Scientist: What surface does this minibinder cover on its target, a DUF306 domain-containing protein from Pseudomonadota?

The target sequence is MQNLLRADNIFAAICFFACTNICEAKGMSTIWYSELSLGGIHHGDSKKIVSEKLGSPDRQDDLRQNKAPRMIYPGLTVWLGENGGSVVFLRSADAKYCTPSDICPGMSFERAKETYTSMKISTRDGDRLSAYFGSPLSFKLIFEVENDRVVAIGAGYLASFDVRPK

The 76-residue starting binder is MSKKFKKNLEYILSGNKLTITVRGIDPDIELDDIVEDTEEFVKEKFKGKLEVEKITIILDPAEGMVYLEVEVKEKN

Computed backbone of the complex, before any changes:
Amino acid sequence: MQNLLRADNIFAAICFFACTNICEAKGMSTIWYSELSLGGIHHGDSKKIVSEKLGSPDRQDDLRQNKAPRMIYPGLTVWLGENGGSVVFLRSADAKYCTPSDICPGMSFERAKETYTSMKISTRDGDRLSAYFGSPLSFKLIFEVENDRVVAIGAGYLASFDVRPK
Amino acid sequence: MSKKFKKNLEYILSGNKLTITVRGIDPDIELDDIVEDTEEFVKEKFKGKLEVEKITIILDPAEGMVYLEVEVKEKN
């Protein structure tokens, strides 16, 4: 009677406790519009909303200054549309600016791939690569990677402007 | 052709649409420099027979790339 509670029962109990872990990792295989965000700044946010959340930028560029329209903050660059009214693209190398799924600059690329499961490599040069989740020429997250570490994240749609020669 | 356009430039002309991809470009580049470099490229590559009508500039700052969609027309 008492010998039936030996190591087999202890091993079964250990396996039972290990098996009670809930599998939480459901990667995102298709990009949602809500994922196009860094640090709570989202694609389509107005310039006013960006300023309300982040304050005055260090620098603001626009087409009249012969520059792509941007709001430049410490650790975050915010590209605006051609009329300068709303966010089209965001980029950060600062760990405080994370995606809504909590992928931040400085994290391992493996963690990003576990979260965004349909990611594709766009370029590779030795220990450096770029990868995107979403569409290559439309809405996406893009990850700049060095030595298997995310060094910067981009979110949104590319900054695009029409110009005509004089 | 500018120094910036000499790095990893690829182009395709189909009808009146010229697509140019340039790698290694500084995302802080002034837009007039892109326009001037495009005009110079078109003039040199097509022996002055084409001129630029419109440029759609697409900046990819994360990859350090510029995509140019150039409408061209015959200069005659």
């Amino acid at each position: 009677m008492q010998n039936l509670l030996r190591a087999d029962n202890i091993f079964a109990a250990i396996c039972f406790f290990a098996c009670t872990n809930i599998c939480e990792a459901k990667g995102m295989s298709t990009i949602w519009y809500s994922e196009l965000s860094l640090g709570g700044i989202h694609h389509g946010d107005s310039k006013k909303i960006v300023s309300e959340k982040l304050g005055s930028p260090d620098r603001q560029d626009d087409l009249r200054q012969n520059k792509a329209p941007r709001m430049i903050y410490p650790g975050l660059t915010v590209w605006l549309g051609e009329n300068g009214g709303s966010v089209v693209f965001l980029r950060s190398a600062d760990a405080k600016y994370c995606t809504p799924s909590d992928i931040c600059p400085g994290m391992s690329f493996e963690r990003a791939k576990e979260t965004y499961t349909s990611m594709k490599i766009s370029t590779r040069d030795g220990d450096r690569l770029s990868a995107y989740f979403g569409s290559p020429l439309s809405f996406k997250l893009i990850f700049e990677v060095e030595n298997d570490r995310v060094v910067a994240i981009g979110a949104g749609y590319l900054a695009s402007f029409d110009v005509r020669p004089k | 052709m500018s120094k910036k356009f000499k790095k990893n430039l690829e182009y395709i002309l189909s009808g009146n649409k010229l697509t140019i991809t340039v790698r290694g470009i500084d995302p802080d580049i002034e837009l007039d420099d892109i326009v001037e470099d495009t005009e110079e490229f078109v003039k040199e590559k097509f022996k002055g027979k084409l001129e630029v009508e419109k440029i759609t500039i697409i900046l990819d700052p994360a990859e350090g790339m510029v995509y140019l969609e150039v409408e061209v027309k015959e200069k005659n």

Colleague: It covers several strands and their neighbouring loops. The binder's third strand pairs, backbone to backbone, with target Ala159, Phe161 and Val163. The loop after it lies against target Trp79, Phe89 and Ile142, while the first helix meets target Asn66 and Lys67. Every structure and binding outcome here is computed rather than measured.

Scientist: Call the best design so far the template. In the first trial, do the binder edits Leu31Tyr and Asp32Ser leave the target bound more firmly?

Colleague: No, far less firmly, the prediction says. Both helix residues pack against target Asn66 and make hydrogen bonds to it involving backbone atoms, and Leu31 also touches target Lys67. The variant has no reliable placement on the target. A bulky ring may fit poorly, or serine may be too small, but the two edits cannot be separated.

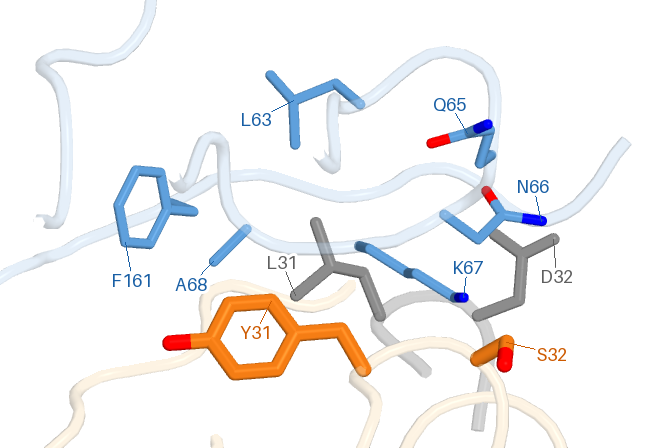
Leu31Tyr and Asp32Ser near target Asn66, Lys67 and Phe161, with old side chains gray, new ones orange and target residues blue. Dashes in these pictures mark polar contacts in a single prediction; the text follows the consensus of the predictions, so the two can differ.

Scientist: Could Ile57Ser with Glu63Arg strengthen binding?

Colleague: No, predicted binding drops sharply. Ile57, in the third strand, pairs with target Phe161 and rests against Val163, while Glu63, in the following loop, hydrogen-bonds to target Ser122. The variant's binding mode is uncertain, and either lost hydrophobic packing or the reversed charge could be responsible.

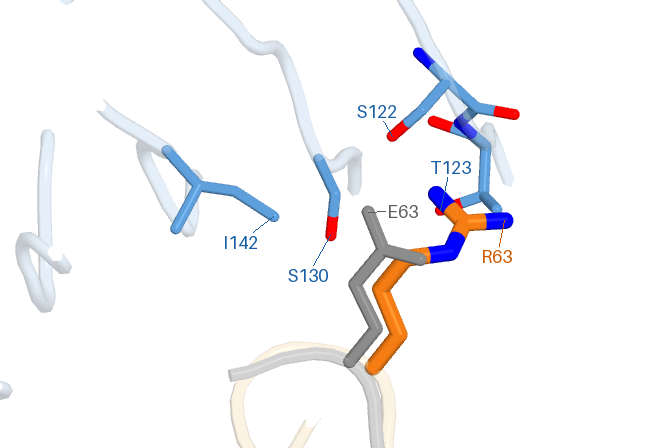
Glu63Arg, laid onto the earlier design's pose, near target Ser122, Ser130 and Ile142.

Scientist: Would Ala62Met with Val66Ala be expected to raise or lower binding?

Colleague: Raise it, by the prediction, and both edits enter the template. In the loop, Ala62 packs only against target Ile142, whereas methionine also reaches Phe89, Arg91, Glu144, Ile153 and Gly154. Binder position 66, in the fourth strand, makes no lasting contact either way. That suggests the long, flexible side chain fills available space, though this trial doesn't isolate it.

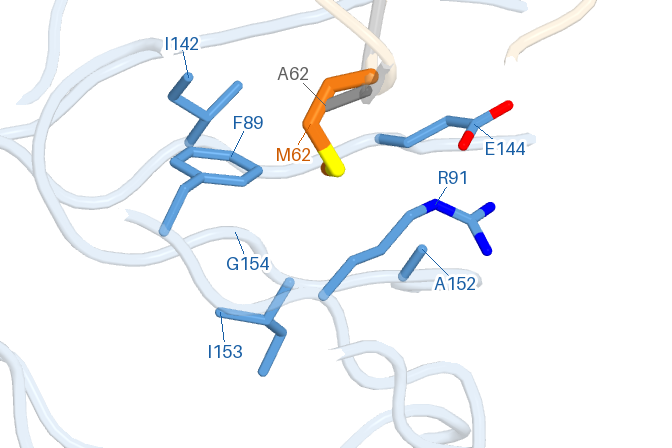
Ala62Met among target Phe89, Arg91, Ile142, Glu144, Ile153 and Gly154.

Scientist: Gain, loss or no change from Asp28Gln, Lys54Arg and Met62Phe?

Colleague: A large predicted loss. In the template, loop residue Asp28 forms salt bridges with target Arg59 and Arg70, and strand residue Lys54 forms one with target Asp162. Glutamine removes a charge, arginine reshapes one, and a rigid ring may not fit methionine's pocket. Without a dependable structure for the variant, the cause stays open.

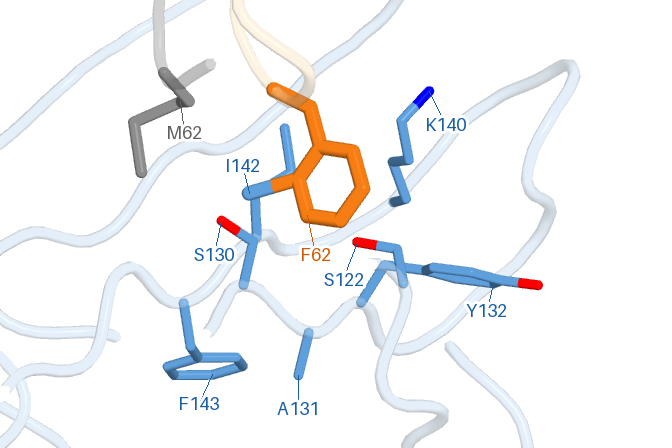
Met62Phe with target Ser130, Tyr132, Lys140 and Ile142.

Scientist: I'm curious whether Pro27Glu gives a firmer hold than the template has.

Colleague: Yes, the modelled hold is firmer, and the edit is kept. Proline, in the loop before the helix, only grazes target Arg70 and Trp79. Glutamate forms a salt bridge with that arginine and lies against the tryptophan, so both its charge and its reach may help.

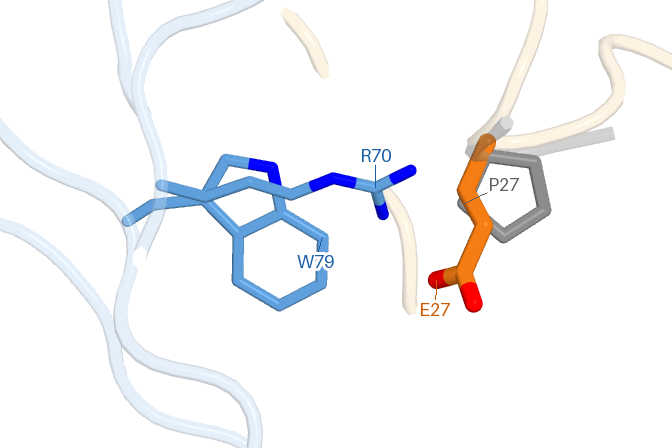
Pro27Glu beside target Arg70 and Trp79.

Scientist: Could Asp28Glu, Glu30Val and Ile55Glu boost binding?

Colleague: No, they are predicted to reduce it greatly, and no convincing complex emerges. The edits lengthen the acid that pairs with target Arg59 and Arg70, replace a loop residue that hydrogen-bonds to target Asn66, and put a charge where the binder's strand pairs with target Val163. Any of those might do harm.

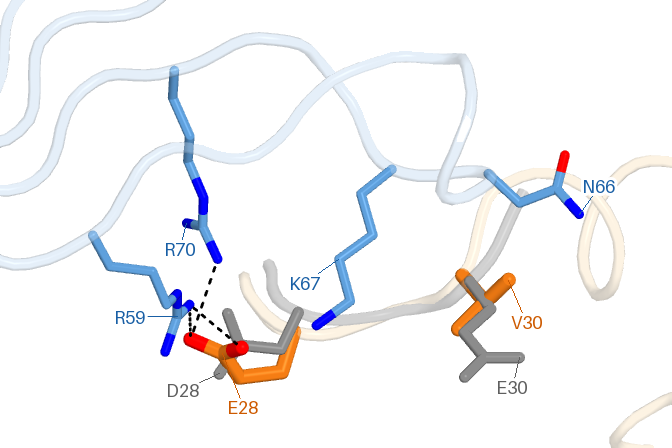
Asp28Glu and Glu30Val near target Arg59, Asn66, Lys67 and Arg70.

Scientist: Relative to the template, would Ile58Tyr raise or lower binding?

Colleague: Lower it substantially, in the prediction. Ile58 rests against target Leu158. Tyrosine keeps that contact and adds target Ser160, and binder Ile55 gains packing against target Val163, so the contacts don't explain the loss. Perhaps the compact, branched isoleucine suits this strand position better.

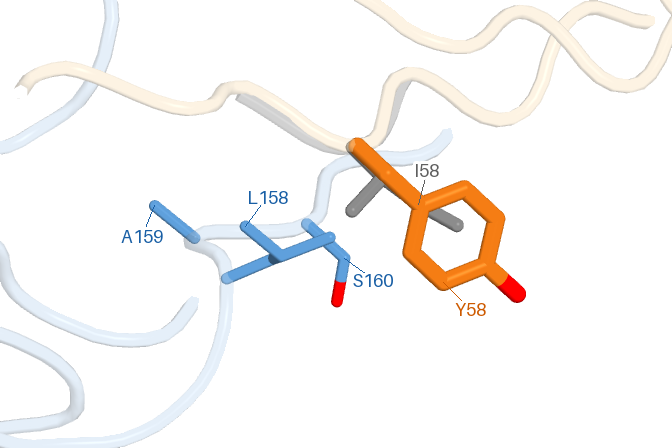
Ile58Tyr beside target Leu158, Ala159 and Ser160.

Scientist: Is Glu63Tyr a gain, a loss or neither?

Colleague: A predicted loss. In this template, Glu63 hydrogen-bonds to target Ser130. Tyrosine bonds to target Ser122 instead and lies against Ser130 and Ile142, while binder Leu31 picks up target Phe161. The added contacts don't account for the result, though the loop may prefer an acid here.

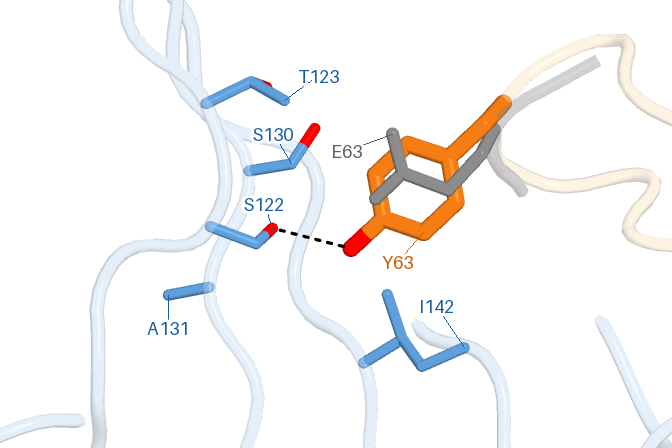
Glu63Tyr near target Ser122, Ser130 and Ile142.

Scientist: Do Glu39Ile and Met62Glu leave the target more firmly bound?

Colleague: No, much less firmly, as computed. Glu39, in the helix, touches target Pro165, and Met62 occupies the pocket around target Phe89 and Ile142. The variant cannot be placed with confidence. An acid in that partly hydrophobic pocket, beside target Glu144, is plausibly unfavorable, but the helix edit may contribute.

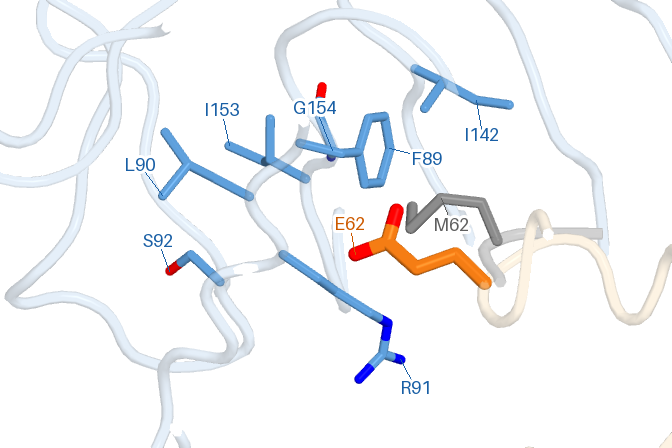
Met62Glu, laid onto the earlier design's pose, among target Phe89, Arg91, Ile142 and Ile153.

Scientist: Could Met62Gly alone improve binding?

Colleague: No, expected binding falls steeply. Glycine only brushes target Phe89, Ile142 and Glu144. Binder Asp60 gains a salt bridge with target Lys140, and binder Tyr67 meets target Leu137, without making up the difference. This single edit shows that position 62 matters, probably through filling the pocket, although glycine may also loosen the loop.

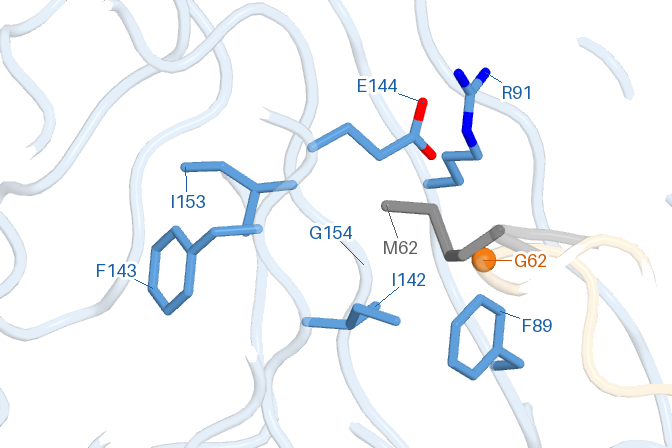
Met62Gly among target Phe89, Arg91, Ile142 and Glu144.

Scientist: Which way would Glu39Ile, Asp60Glu and Met62Ala move binding?

Colleague: Far down, according to the prediction. Ile39 still touches target Pro165, and Glu60 still touches target Leu158. Alanine, however, keeps only target Ile142 and Glu144 from the pocket, and binder Leu31 loses a backbone hydrogen bond to target Asn66. An underfilled pocket fits the glycine result, though three edits share this outcome.

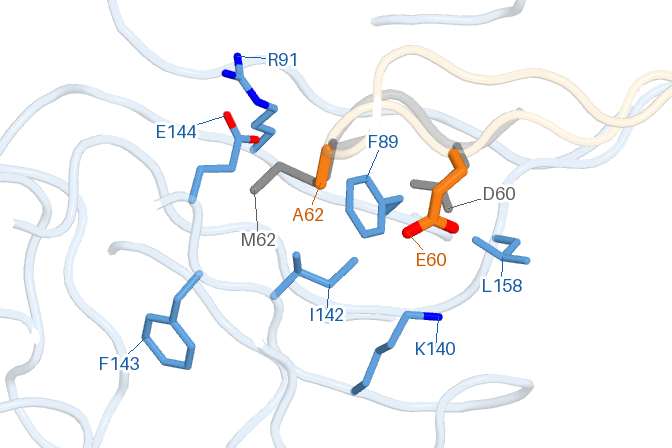
Met62Ala and Asp60Glu with target Phe89, Ile142, Glu144 and Leu158.

Scientist: Gain, loss or no change from Leu31Ile with Tyr67Phe?

Colleague: A computed loss. Ile31 preserves the helix's contacts with target Asn66 and Lys67 and adds Phe161 and Val163. In the fourth strand, Tyr67 scarcely reaches target Leu158, whereas phenylalanine packs against it and Leu137. The contacts offer no explanation, and neither edit is tested alone.

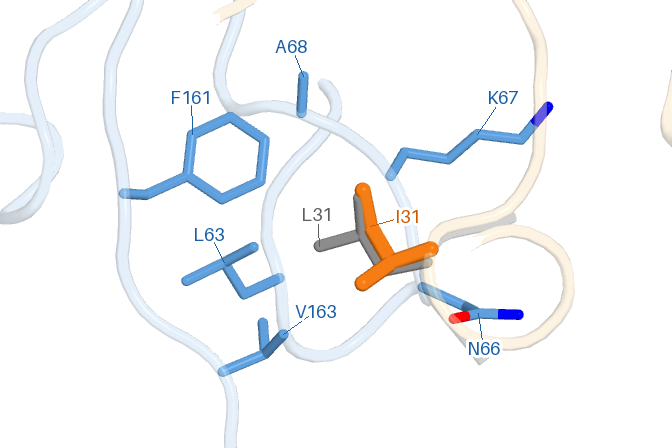
Leu31Ile near target Asn66, Lys67, Phe161 and Val163.

Scientist: I wonder whether Asp60Phe holds the target more firmly.

Colleague: Yes, more firmly in the prediction, so it joins the template. Both residues, at the end of the third strand, touch target Leu158, and an aromatic ring is plausibly a better neighbour for leucine than an acid is. Elsewhere, binder Leu31 and Ile55 gain packing against target Phe161 and Val163, respectively. Binder Glu63 trades its bond to target Ser130 for a salt bridge with Lys140, and binder Glu27 loses its bridge to target Arg70.

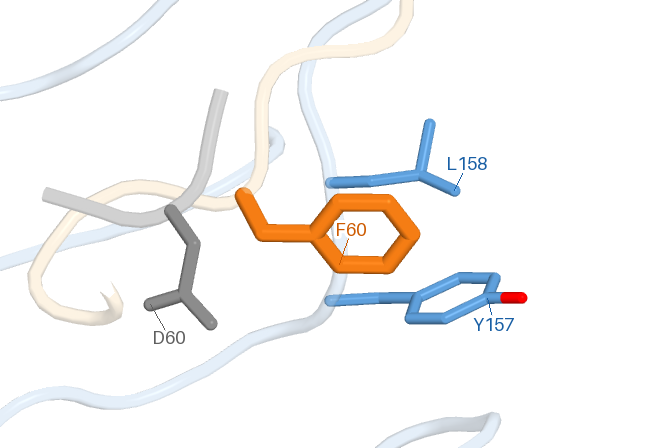
Asp60Phe beside target Tyr157 and Leu158.

Scientist: Could the reversal Glu27Pro boost binding?

Colleague: No, it is predicted to weaken it greatly. Glu27 lies against target Trp79, while proline makes only glancing contact with Trp79 and Arg70. Since the salt bridge is already absent from this template, glutamate's advantage may come from that packing or from a less constrained backbone.

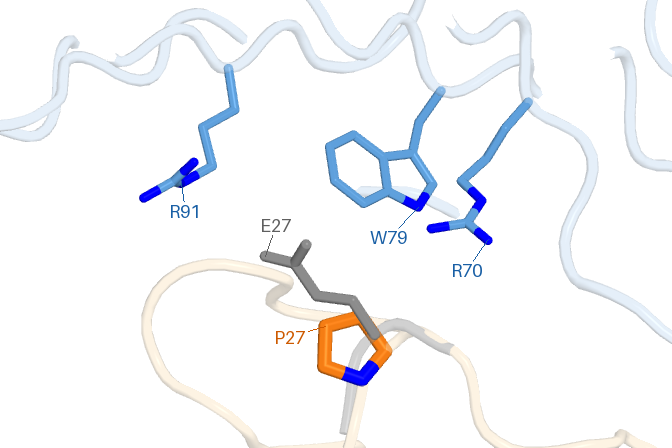
Glu27Pro near target Arg70, Trp79 and Arg91.

Scientist: Would you expect Thr56Val to raise or lower binding?

Colleague: Lower it, by a wide predicted margin. Thr56, in the third strand, hydrogen-bonds to target Asp162. Valine has nearly the same shape but no hydroxyl, and merely skims target Ser160, Phe161 and Asp162. The lost hydrogen bond is the likely cause.

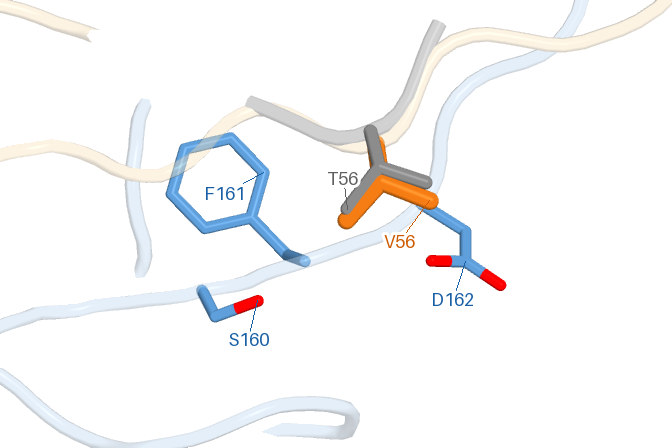
Thr56Val beside target Ser160, Phe161 and Asp162.

Scientist: Gain, loss or no change from Glu30Pro, Val35Met and Ile57Val?

Colleague: A predicted gain, and all three are kept. Position 30 hardly touches the target either way, though proline might steady the start of the helix. Within the helix, Met35 retains target Val163 and Pro165 and adds Arg164. Val57 gives up target Val163, stays paired with Phe161 and gains a backbone hydrogen bond to Ser160. Binder Leu31 also reaches target Leu63, while binder Glu39 and Val52 lose target Pro165, and binder Ile55 stops packing against target Val163. No single edit can take the credit.

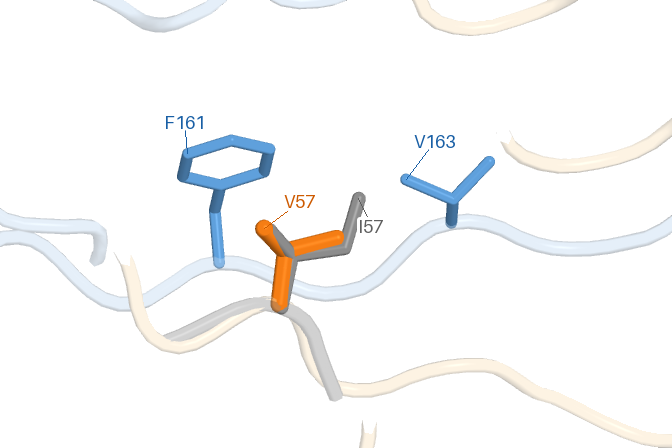
Ile57Val beside target Phe161 and Val163.

Scientist: Which design comes out best overall?

Colleague: That one, with a confidently modelled interface and predicted binding far better than the start. It carries Pro27Glu, Glu30Pro, Val35Met, Ile57Val, Asp60Phe, Ala62Met and Val66Ala.

Its sequence is MSKKFKKNLEYILSGNKLTITVRGIDEDIPLDDIMEDTEEFVKEKFKGKLEVEKITVILFPMEGMAYLEVEVKEKN

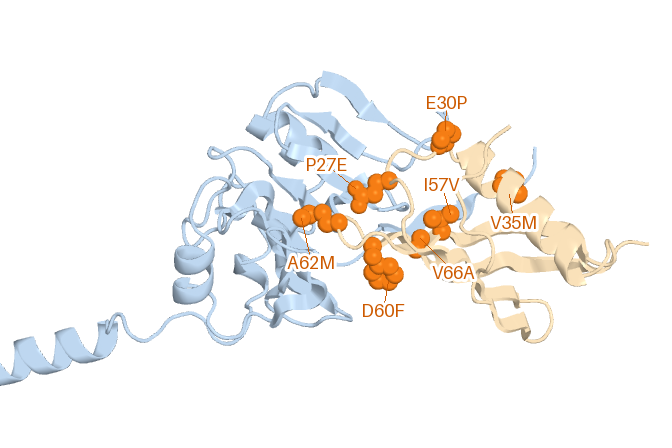
The final complex, with the target pale blue, the binder pale orange and side chains that differ from the start as orange spheres.

Scientist: So what does this target want from a binder?

Colleague: The predictions favor a strand whose positions 55, 57 and 59 pair with target Val163, Phe161 and Ala159. Along it, they favor threonine at 56 to bond with target Asp162, isoleucine over tyrosine at 58, and phenylalanine at 60 against target Tyr157 and Leu158. In the next loop, they favor a long, flexible, hydrophobic methionine at 62 for the pocket around target Phe89 and Ile142, and glutamate over tyrosine at 63, near target Lys140.

They also favor glutamate at binder position 27, against target Trp79. The best design has Asp28 paired with target Arg70, Leu31 and Asp32 on target Asn66, and Met35 along target Val163 to Pro165, though these binder positions are only edited in combinations.

The predictions argue against proline at 27, removing the hydroxyl at 56 and emptying the pocket at 62. Less directly, they discourage an acid or a ring at 62, and polar side chains at 55 and 57. Extra contacts alone do not reliably improve predicted binding.